Student: This site poses a mixed chemical problem: leucines, an isoleucine and a phenylalanine sit among acids, arginines and a lysine, so a binder has to cover grease and match charge at once. The target is a RidA family protein from Actinomycetes, and the binder is an antibody Fv.
Target sequence: MTVRPIDNGNGLGSYTPAIVADGPFVFVSGQGSIVNGAYQPGSVYDETLLALGHVAELLEQAGSHPGLVLHCRVFLQDIADFIDFDRAYAKFFPEPRPARTTVQAAALPLGVRVEIDCTAAVRARGH
Starting VH and VL: VH: QVQLQQSGAELVKPGASVKLSCKASGYIFSFFFMYWVKQRPGQGLEWIGEIYPYNGRTNFNEKFKSKATLTVDKSSSTAYMQLSSLTSEDSAVYYCTRDSWSPYWGQGTLVTVSA VL: DIQMTQSPASLSVSVGETVTITCRASENINKVLAWYQQKQGKSPQLLVYAASSLADGVPSRFSGSGSGTQYSLKINSLQSEDFGSYYCQHDSKHSVTFGGGTKLEIK

In silico complex, binder last:
């Protein structure tokens, strides 16, 4: 399995501008700061790590891990929180970090401050 | 509610090692970084390092890289810091805190290194 | 690594006065800065994060400001419970740096 990052020097945060990979793939639905169906409010940094913790658990069950994530979509309740979000994202993901789109949402489920989905490669069977 | 409960005070001799603990409750332990911070009497705060319990990955302040070892036990939601080759410079209060810009700090563990 | 220079080191003031504490970074830190209060014998408590955002439960007499390399914490109408030590903190790259601290004493 080969992940090949492409960097054009034009990024605004802790992400890789483009990534080349081959499959198979796993598609992780949007995750937020939710435990047992209840919103766990916190700083955007904390909510990002909790959401990404859920992503990591789902990736492991799929035969993947955070180092194989190719692309994330990030939805922020308030775009002013971009730096706080990006710090958590940068600590969570090893280099090369996933490609990324980050936008401000009008509203998010249960009023969470961050929602993240991703696509990751799955390690081929046999090593 | 988030709580970080640290182990009790330690009185140790120069050259020995000590292992401090920080037991977490009220949140998913594996999802958040744990930071360790040193404060000598009457002095400021120094960051020692961090550990991510999910995978055990650590980062250290270069000053403490050969002094401190960070580990976790996910089953007990407990973070550990071992300090080795103790000298009087290691006499301090040591805090654990959950992640960057944290409102959640342990109560501190006093380590006294005395001949 | 980034150095944080905090001033003043100590300050003697009366209740009701306005106090400004500053923190200078050795390079642009893009508002990645927090302020903590520590009362004697207790753990630090977060006051401000992201340079200007108040942590939950922090009174509005506290405010943070700044950009680039220079940041300030302001305390308006100082109260008796505000005496103690204050620290700035920057968390960048794979390291965390605290300022040297400011001890705020009653005059």
């Amino acid at each position: 399995m080969t992940v090949r990052p492409i960097d054009n020097g034009n990024g605004l945060g802790s992400y890789t501008p483009a990534i080349v990979a081959d499959g198979p793939f796993v598609f992780v639905s949007g995750q937020g700061s939710i435990v047992n169906g209840a919103y766990q409010p916190g700083s955007v940094y904390d909510e990002t790590l909790l959401a990404l913790g859920h992503v990591a658990e789902l990736l492991e069950q799929a035969g993947s891990h955070p180092g194989l994530v190719l692309h994330c979509r990030v939805f922020l309740q308030d775009i002013a929180d971009f730096i706080d979000f990006d710090r958590a994202y940068a600590k969570f993901f090893p280099e090369p970090r996933p490609a990324r789109t980050t936008v401000q949402a009008a509203a998010l489920p249960l009023g969470v401050r961050v929602e993240i989905d991703c696509t990751a490669a799955v390690r081929a069977r046999g090593h | 509610q988030v709580q970080l409960q640290q182990s009790g005070a330690e009185l140790v001799k120069p050259g020995a090692s000590v292992k401090l603990s920080c037991k977490a409750s009220g949140y998913i332990f594996s999802f958040f970084f744990m930071y360790w911070v040193k404060q000598r009497p009457g002095q400021g705060l120094e960051w020692i390092g961090e550990i991510y319990p999910y995978n055990g990955r650590t980062n250290f302040n270069e000053k403490f890289k050969s002094k401190a070892t960070l580990t976790v036990d996910k089953s007990s939601s407990t973070a550990y810091m071992q300090l080795s080759s103790l000298t009087s410079e290691d006499s301090a209060v040591y805090y654990c805190t959950r992640d960057s810009w944290s409102p959640y700090w342990g109560q501190g563990t006093l380590v006294t290194v005395s001949a | 690594d980034i150095q944080m220079t905090q001033s003043p080191a100590s300050l003697s003031v009366s209740v009701g006065e306005t106090v400004t504490i500053t923190c200078r970074a050795s390079e642009n830190i893009n508002k990645v800065l927090a302020w903590y209060q520590q009362k004697q014998g207790k753990s630090p408590q977060l006051l401000v994060y992201a340079a200007s955002s108040l942590a939950d439960g922090v009174p509005s007499r506290f405010s943070g400001s700044g950009s680039g390399t220079q940041y300030s914490l302001k305390i308006n109408s100082l109260q008796s419970e505000d005496f103690g030590s204050y620290y700035c903190q920057h968390d960048s790259k794979h390291s965390v740096t605290f300022g040297g601290g400011t001890k705020l004493e009653i005059k």

Tutor: Numbering simply runs along each chain. Keep in mind that the complexes are modeled and the binding outcomes are predicted from those models, not measured. Most of the site is helical. Target L49, L50, I83 and F92 supply the grease, D46, E57, E60, D84 and D86 the negative charge, and R87, K91 and R97 the positive.

Student: Take VH F31S first. F31 is in CDR-H1 and packs against target L50, G53, H54 and E57. What happens to binding when the binder carries this substitution?

Tutor: Binding probably deteriorates, so F31 stays. S31 only grazes L49 and L50. The likely reason is size: serine is too small and polar to replace a phenyl ring over that surface.

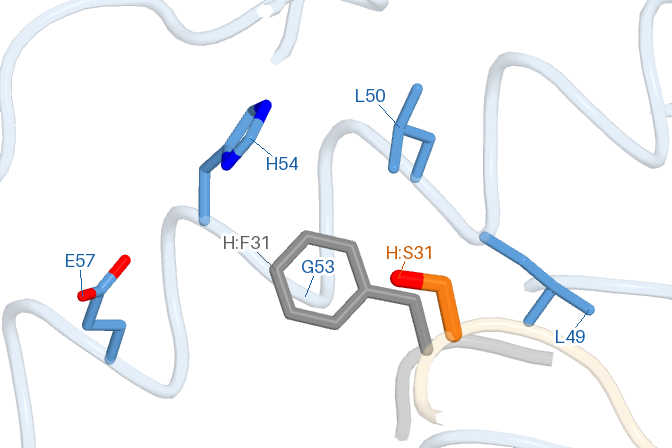
VH F31S near target L49, L50, G53, H54 and E57, with the old side chain gray, the new one orange and the target blue. Only one of the repeated predictions is pictured each time, with dashes for its possible hydrogen bonds; the text follows the consensus of the predictions, so the two can differ.

Student: Next, VH Y54F together with VL N30D. Y54, in CDR-H2, packs on target A56, E60 and P66 and hydrogen-bonds to E60. N30, in CDR-L1, just brushes I83. Which binds more tightly, this variant or the parent?

Tutor: The variant, by prediction, and both substitutions carry forward. F54 rests on A56 and E57, without the hydrogen bond to E60, while D30 still just brushes I83. Perhaps a purely greasy ring suits the A56 side of the helix, but the two changes came together, so neither can claim the gain.

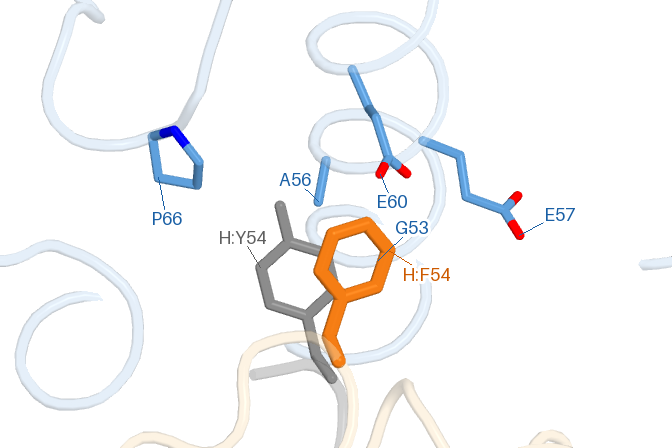
VH Y54F near target G53, A56, E57, E60 and P66.

Student: Now three at once: VH F32Y, VH S100L and VL V32Y. VH F32, in CDR-H1, packs on target D46, L49 and L50. S100, in CDR-H3, has only light contact with Y45 and R87. VL V32, in CDR-L1, packs on R87. Does this leave affinity intact?

Tutor: No, affinity is predicted to increase, and all three join the parent. VH Y32 keeps its packing and adds a hydrogen bond to the backbone of D46. VL Y32 reaches I83, D86 and R87, and hydrogen-bonds to D86. L100 has no steady contact with the target. Elsewhere, VH Y35 loses a hydrogen bond to K91, while VL K93 no longer sits close to the like charge of R97. The larger VL side chain may help by covering more of the target, but this round can't separate the three.

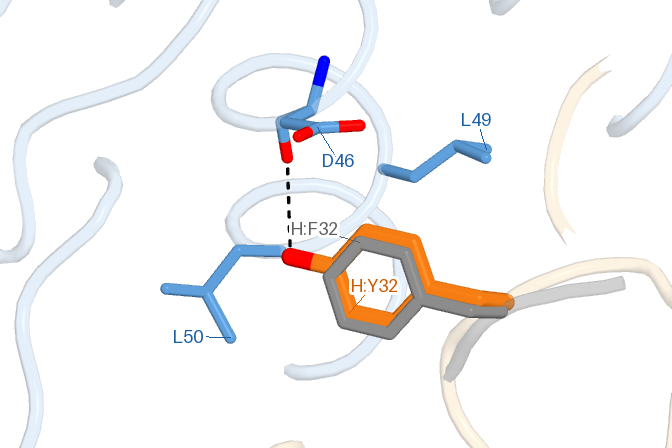
VH F32Y near target D46, L49 and L50.

Student: Staying at that CDR-H1 position, consider VH Y32R. Y32 now packs on target D46, L49 and L50 and bonds to the D46 backbone. An arginine could meet D46 with opposite charge. Is the variant going to bind worse?

Tutor: Yes, much worse, according to the prediction, so Y32 stays. R32 does form a salt bridge with D46 and still packs on D46 and L49, but it loses L50. The inference is that a charged chain is a poor substitute for an aromatic ring beside two leucines, even with an acid close by.

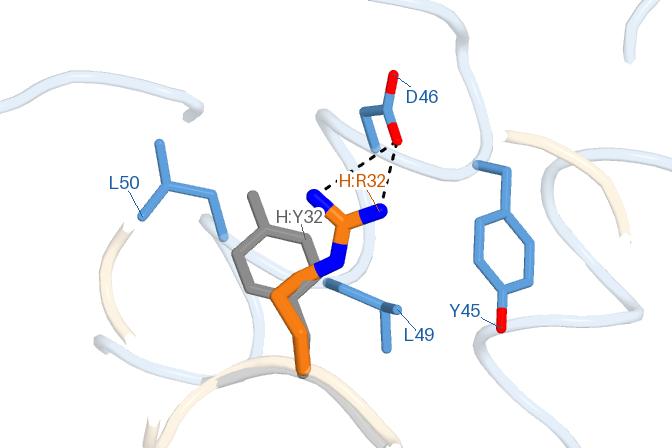
VH Y32R near target Y45, D46, L49 and L50.

Student: On the light chain, take VL K93Q. K93 is in CDR-L3, where it hydrogen-bonds to the backbone of target G13 and packs on S14 and A90. How would binding shift?

Tutor: It would likely weaken, so K93 is kept. Yet Q93 looks busy: it hydrogen-bonds to the backbone of A90 and F93 and to R97, and packs on A90 and R97. The backbone of VL S92 also gains a hydrogen bond to K91. These contacts don't explain the loss, which is a useful warning against judging a design by its number of bonds.

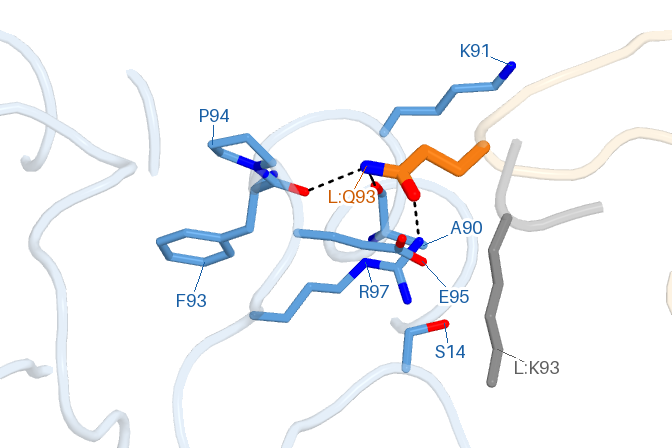
VL K93Q near target S14, A90, K91, F93, P94, E95 and R97.

Student: Another group: VH Y35L, VH Y52R and VL Y32N. Y35, in CDR-H1, hydrogen-bonds to target Y45. Y52, in CDR-H2, packs on F92. VL Y32 packs on I83, D86 and R87 and bonds to D86. Does the trio make the binder less effective?

Tutor: Yes, far less effective by prediction, and the parent is unchanged. The model can't place this variant on the target with any confidence, so there are no new contacts to interpret. Three tyrosines that touch the target are gone together, and the blame can't be divided among them.

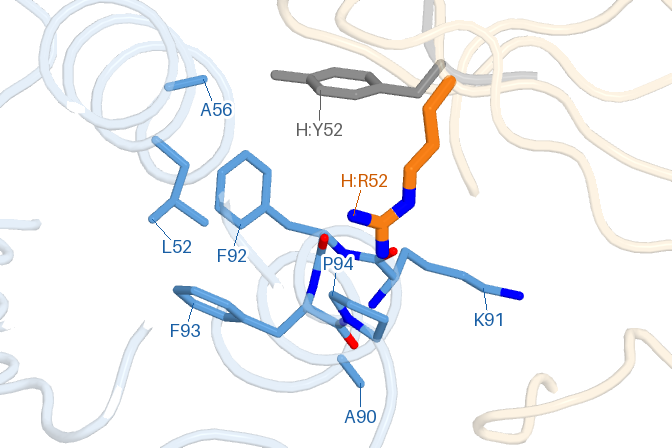
VH Y52R, laid onto the earlier design's pose, near target L52, A56, A90, K91, F92, F93 and P94.

Student: Back to VH Y32, this time as Y32F. That removes only the hydroxyl, and with it the hydrogen bond to the D46 backbone. The tyrosine's packing is on target D46, L49 and L50. What happens to binding?

Tutor: Binding probably stays level, and the parent keeps Y32. F32 packs on the same three residues, and the only other change is that VL K93 loses its packing on S14. This suggests that the ring does most of the work here and the hydroxyl adds little. It also makes F32Y an unlikely main source of the earlier three-part gain.

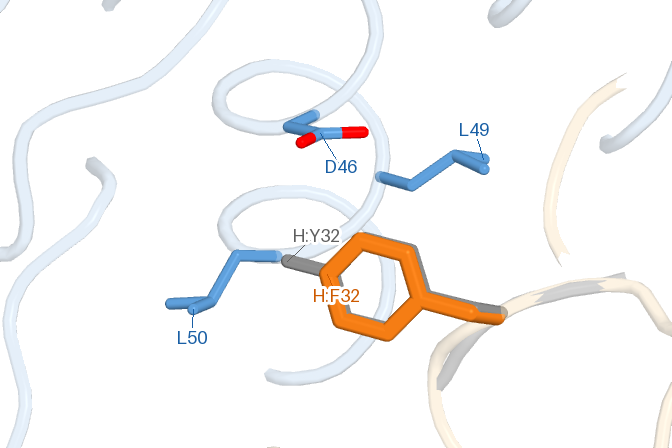
VH Y32F near target D46, L49 and L50.

Student: Then VH Y52G with VL S95L. Y52 packs on target F92, and S95, in CDR-L3, has only slight contact with K91. Which binds more tightly, the variant or the parent?

Tutor: The parent does, by a wide predicted margin. Neither G52 nor L95 has a steady contact with the target. VH F54 turns to F92 but gives up E57, and VL K93 loses S14. Glycine has no side chain with which to cover F92, which probably hurts, though S95L may share the blame.

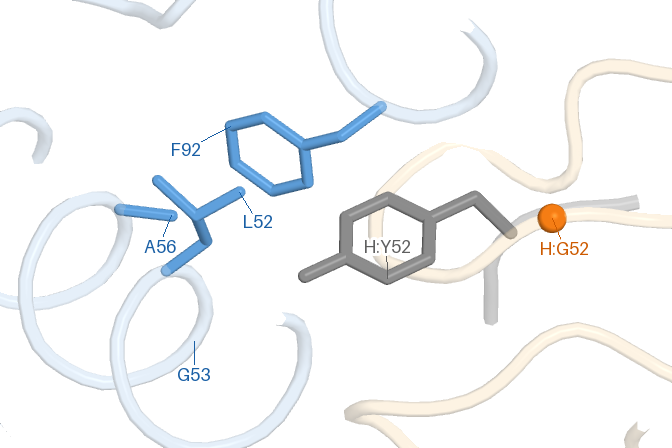
VH Y52G near target L52, G53, A56 and F92.

Student: What if CDR-H2 stays greasy but loses its aromatic rings, as in VH Y52I with VH F54L? Y52 packs on target F92, and F54 on A56 and E57. Is affinity left intact?

Tutor: No, affinity is predicted to drop, and both rings stay. I52 makes no steady contact, while L54 packs on F92 instead of A56 and E57. So one smaller side chain now covers F92 and nothing replaces the old contact with the helix. Greasiness alone seems not to be enough, although the pair can't be split.

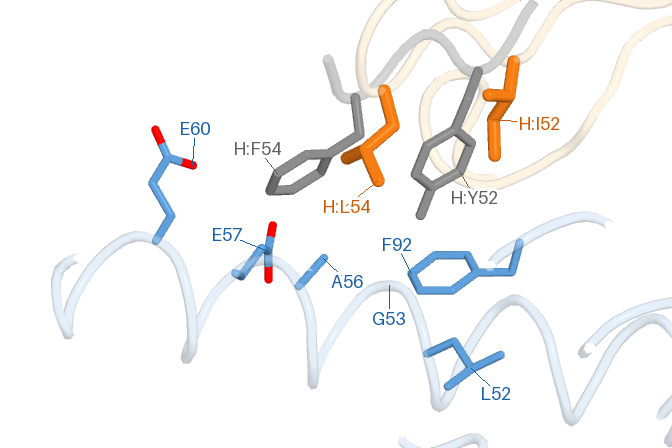
VH Y52I and F54L near target L52, G53, A56, E57, E60 and F92.

Student: Now a charge: VH D99L, in CDR-H3. D99 packs on target Y45 and forms a salt bridge with R87, but it also sits close to the like charge of D46. Is the variant going to bind worse?

Tutor: Yes, much worse, the prediction says, so D99 stays. L99 has no steady contact. VH W101 picks up Y45 and D84, but on the light chain Y32 loses D86, A50 loses I83, D91 loses its salt bridge with K91, and K93 ends up near the like charge of R97. The simplest inference is that leucine, being neutral, can't pair with R87, and that this outweighs any relief at D46.

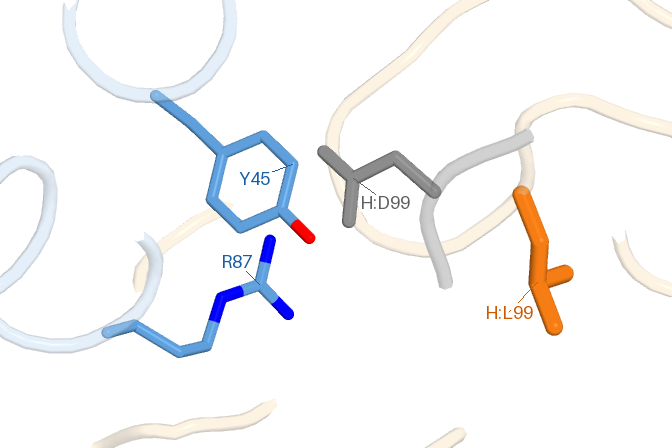
VH D99L near target Y45 and R87.

Student: Three more on the heavy chain: Y32H, Y35P and E50D. Y32 packs on target D46, L49 and L50 and bonds to the D46 backbone. Y35 hydrogen-bonds to Y45. E50, in CDR-H2, forms a salt bridge with K91. How would binding shift?

Tutor: It would likely weaken, and none of the three is adopted. H32 packs only on D46, P35 has no steady contact, and D50 keeps the salt bridge with K91. On the light chain, K31 gains I83 and K93 gains a salt bridge with E95 but nears R97, while D91 loses K91 and K93 loses S14. Lost contact with the leucines is a plausible factor, but the three effects can't be separated.

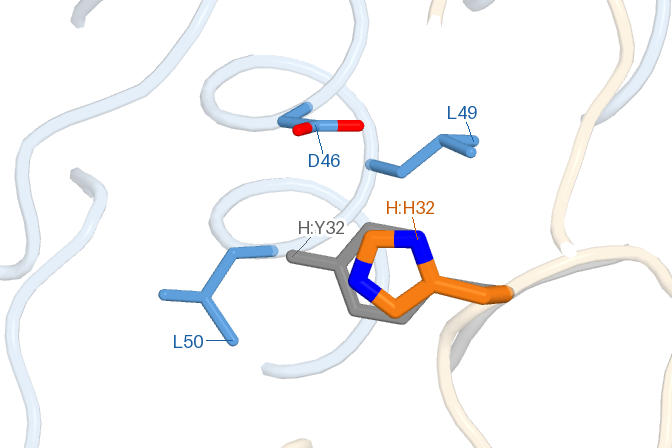
VH Y32H near target D46, L49 and L50.

Student: Consider VH Y104N, near the end of CDR-H3. Y104 has only a faint contact with target D46. Does the substitution make the binder less effective?

Tutor: No, more effective by prediction, and N104 enters the parent. It has no steady contact with the target at all, so the contacts don't explain the gain. What the round does show is that the tyrosine wasn't needed here.

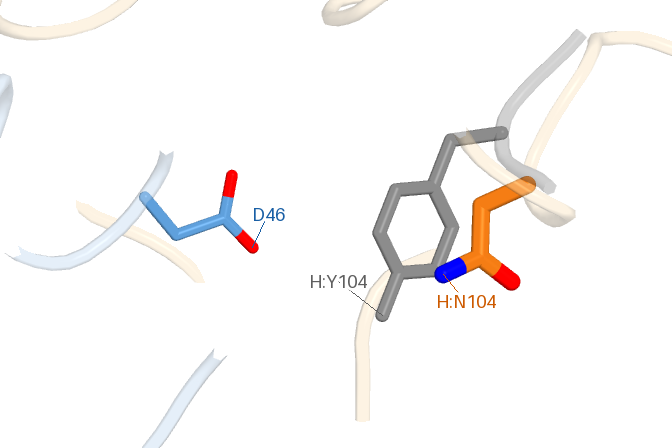
VH Y104N near target D46.

Student: With that parent, try VH Y35Q, VH Y52V and VL A50M. Y35 hydrogen-bonds to target Y45, Y52 packs on F92, and A50, in CDR-L2, packs on I83. What happens to binding?

Tutor: Binding probably deteriorates, and by a large margin, so all three are dropped. Again the model finds no placement it can trust, so the new contacts can't be read. The result does fit the other rounds in which Y52 was lost, but it doesn't isolate that position.

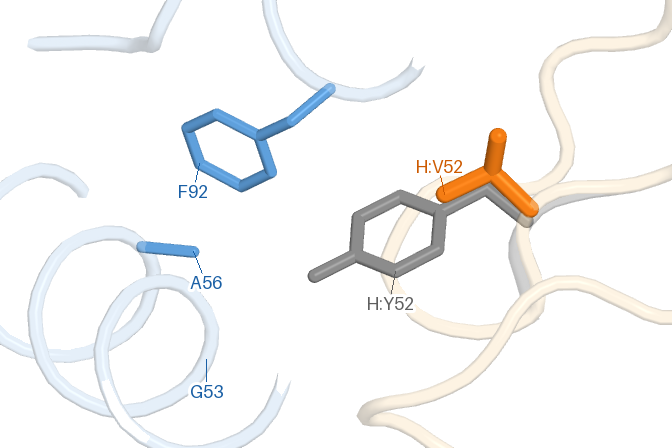
VH Y52V, laid onto the earlier design's pose, near target G53, A56 and F92.

Student: Return to CDR-H1 with VH F31T. F31 still covers target L50, G53, H54 and E57, and threonine is a little larger than serine. Which binds more tightly, the variant or the parent?

Tutor: The parent does, by prediction. T31 packs only on L50. VH Y32 also loses L50, and VL D91 loses its packing on R87. As with serine, the side chain is probably too small to cover what the ring covered.

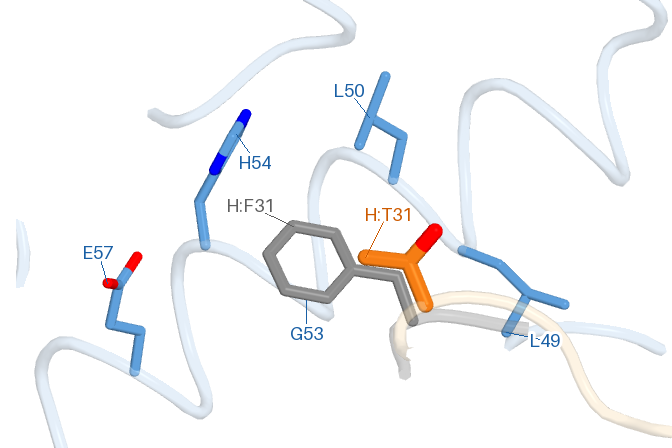
VH F31T near target L49, L50, G53, H54 and E57.

Student: And VL K31R, in CDR-L1? K31 barely reaches target I83. Is affinity left intact?

Tutor: Yes, affinity is predicted to be intact, and the parent keeps K31. R31 has the same slight contact with I83. The swap preserves the positive charge at a spot that touches little, so a level result is unsurprising.

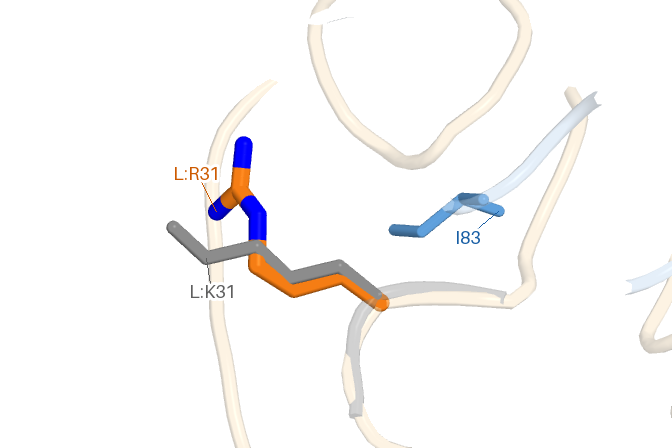
VL K31R near target I83.

Student: So which design stands as the overall best?

Tutor: The parent carrying VH F32Y, Y54F, S100L and Y104N with VL N30D and V32Y. It is predicted to bind far better than the start, and its modeled interface is confident.
Final VH and VL: VH: QVQLQQSGAELVKPGASVKLSCKASGYIFSFYFMYWVKQRPGQGLEWIGEIYPFNGRTNFNEKFKSKATLTVDKSSSTAYMQLSSLTSEDSAVYYCTRDLWSPNWGQGTLVTVSA VL: DIQMTQSPASLSVSVGETVTITCRASENIDKYLAWYQQKQGKSPQLLVYAASSLADGVPSRFSGSGSGTQYSLKINSLQSEDFGSYYCQHDSKHSVTFGGGTKLEIK

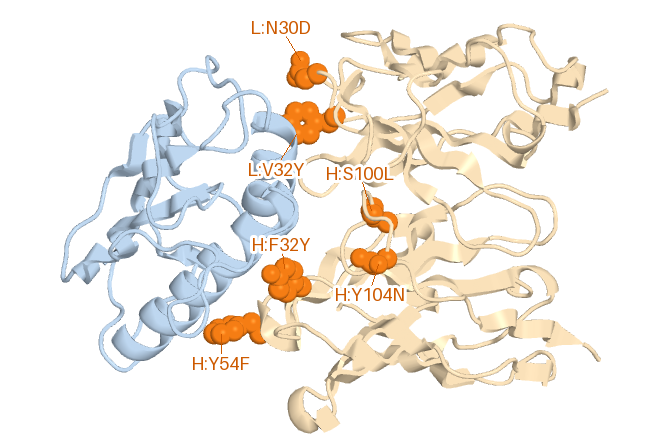
The whole final complex, target pale blue and binder pale orange, with the side chains that differ from the start as orange spheres.

Student: What does this target want from a binder, then?

Tutor: The predictions favor aromatic rings on the heavy chain. Position 31 wants phenylalanine over L50, G53, H54 and E57; serine and threonine both fall short. Position 32 wants a ring beside L49 and L50, with tyrosine and phenylalanine about equal and arginine much worse. Position 52 seems to want tyrosine against F92, and position 54 phenylalanine on A56 and E57, though those substitutions always came with others.

Charge has to be matched too. VH D99 should stay acidic to face R87. VH E50 with K91, VH R98 with D46, and VL D91 with R87 and K91 look like sensible pairs to preserve, but no round tests any of them alone. On the light chain, K93 is favored over glutamine for reasons the contacts don't show, and Y32 looks useful against I83, D86 and R87, though it was never isolated.

Avoid small polar side chains at VH 31, a positive charge at VH 32 and a neutral residue at VH 99. Be wary of replacing several contact tyrosines at once. And don't expect contacts to explain everything: asparagine at VH 104 is favored while touching nothing steadily.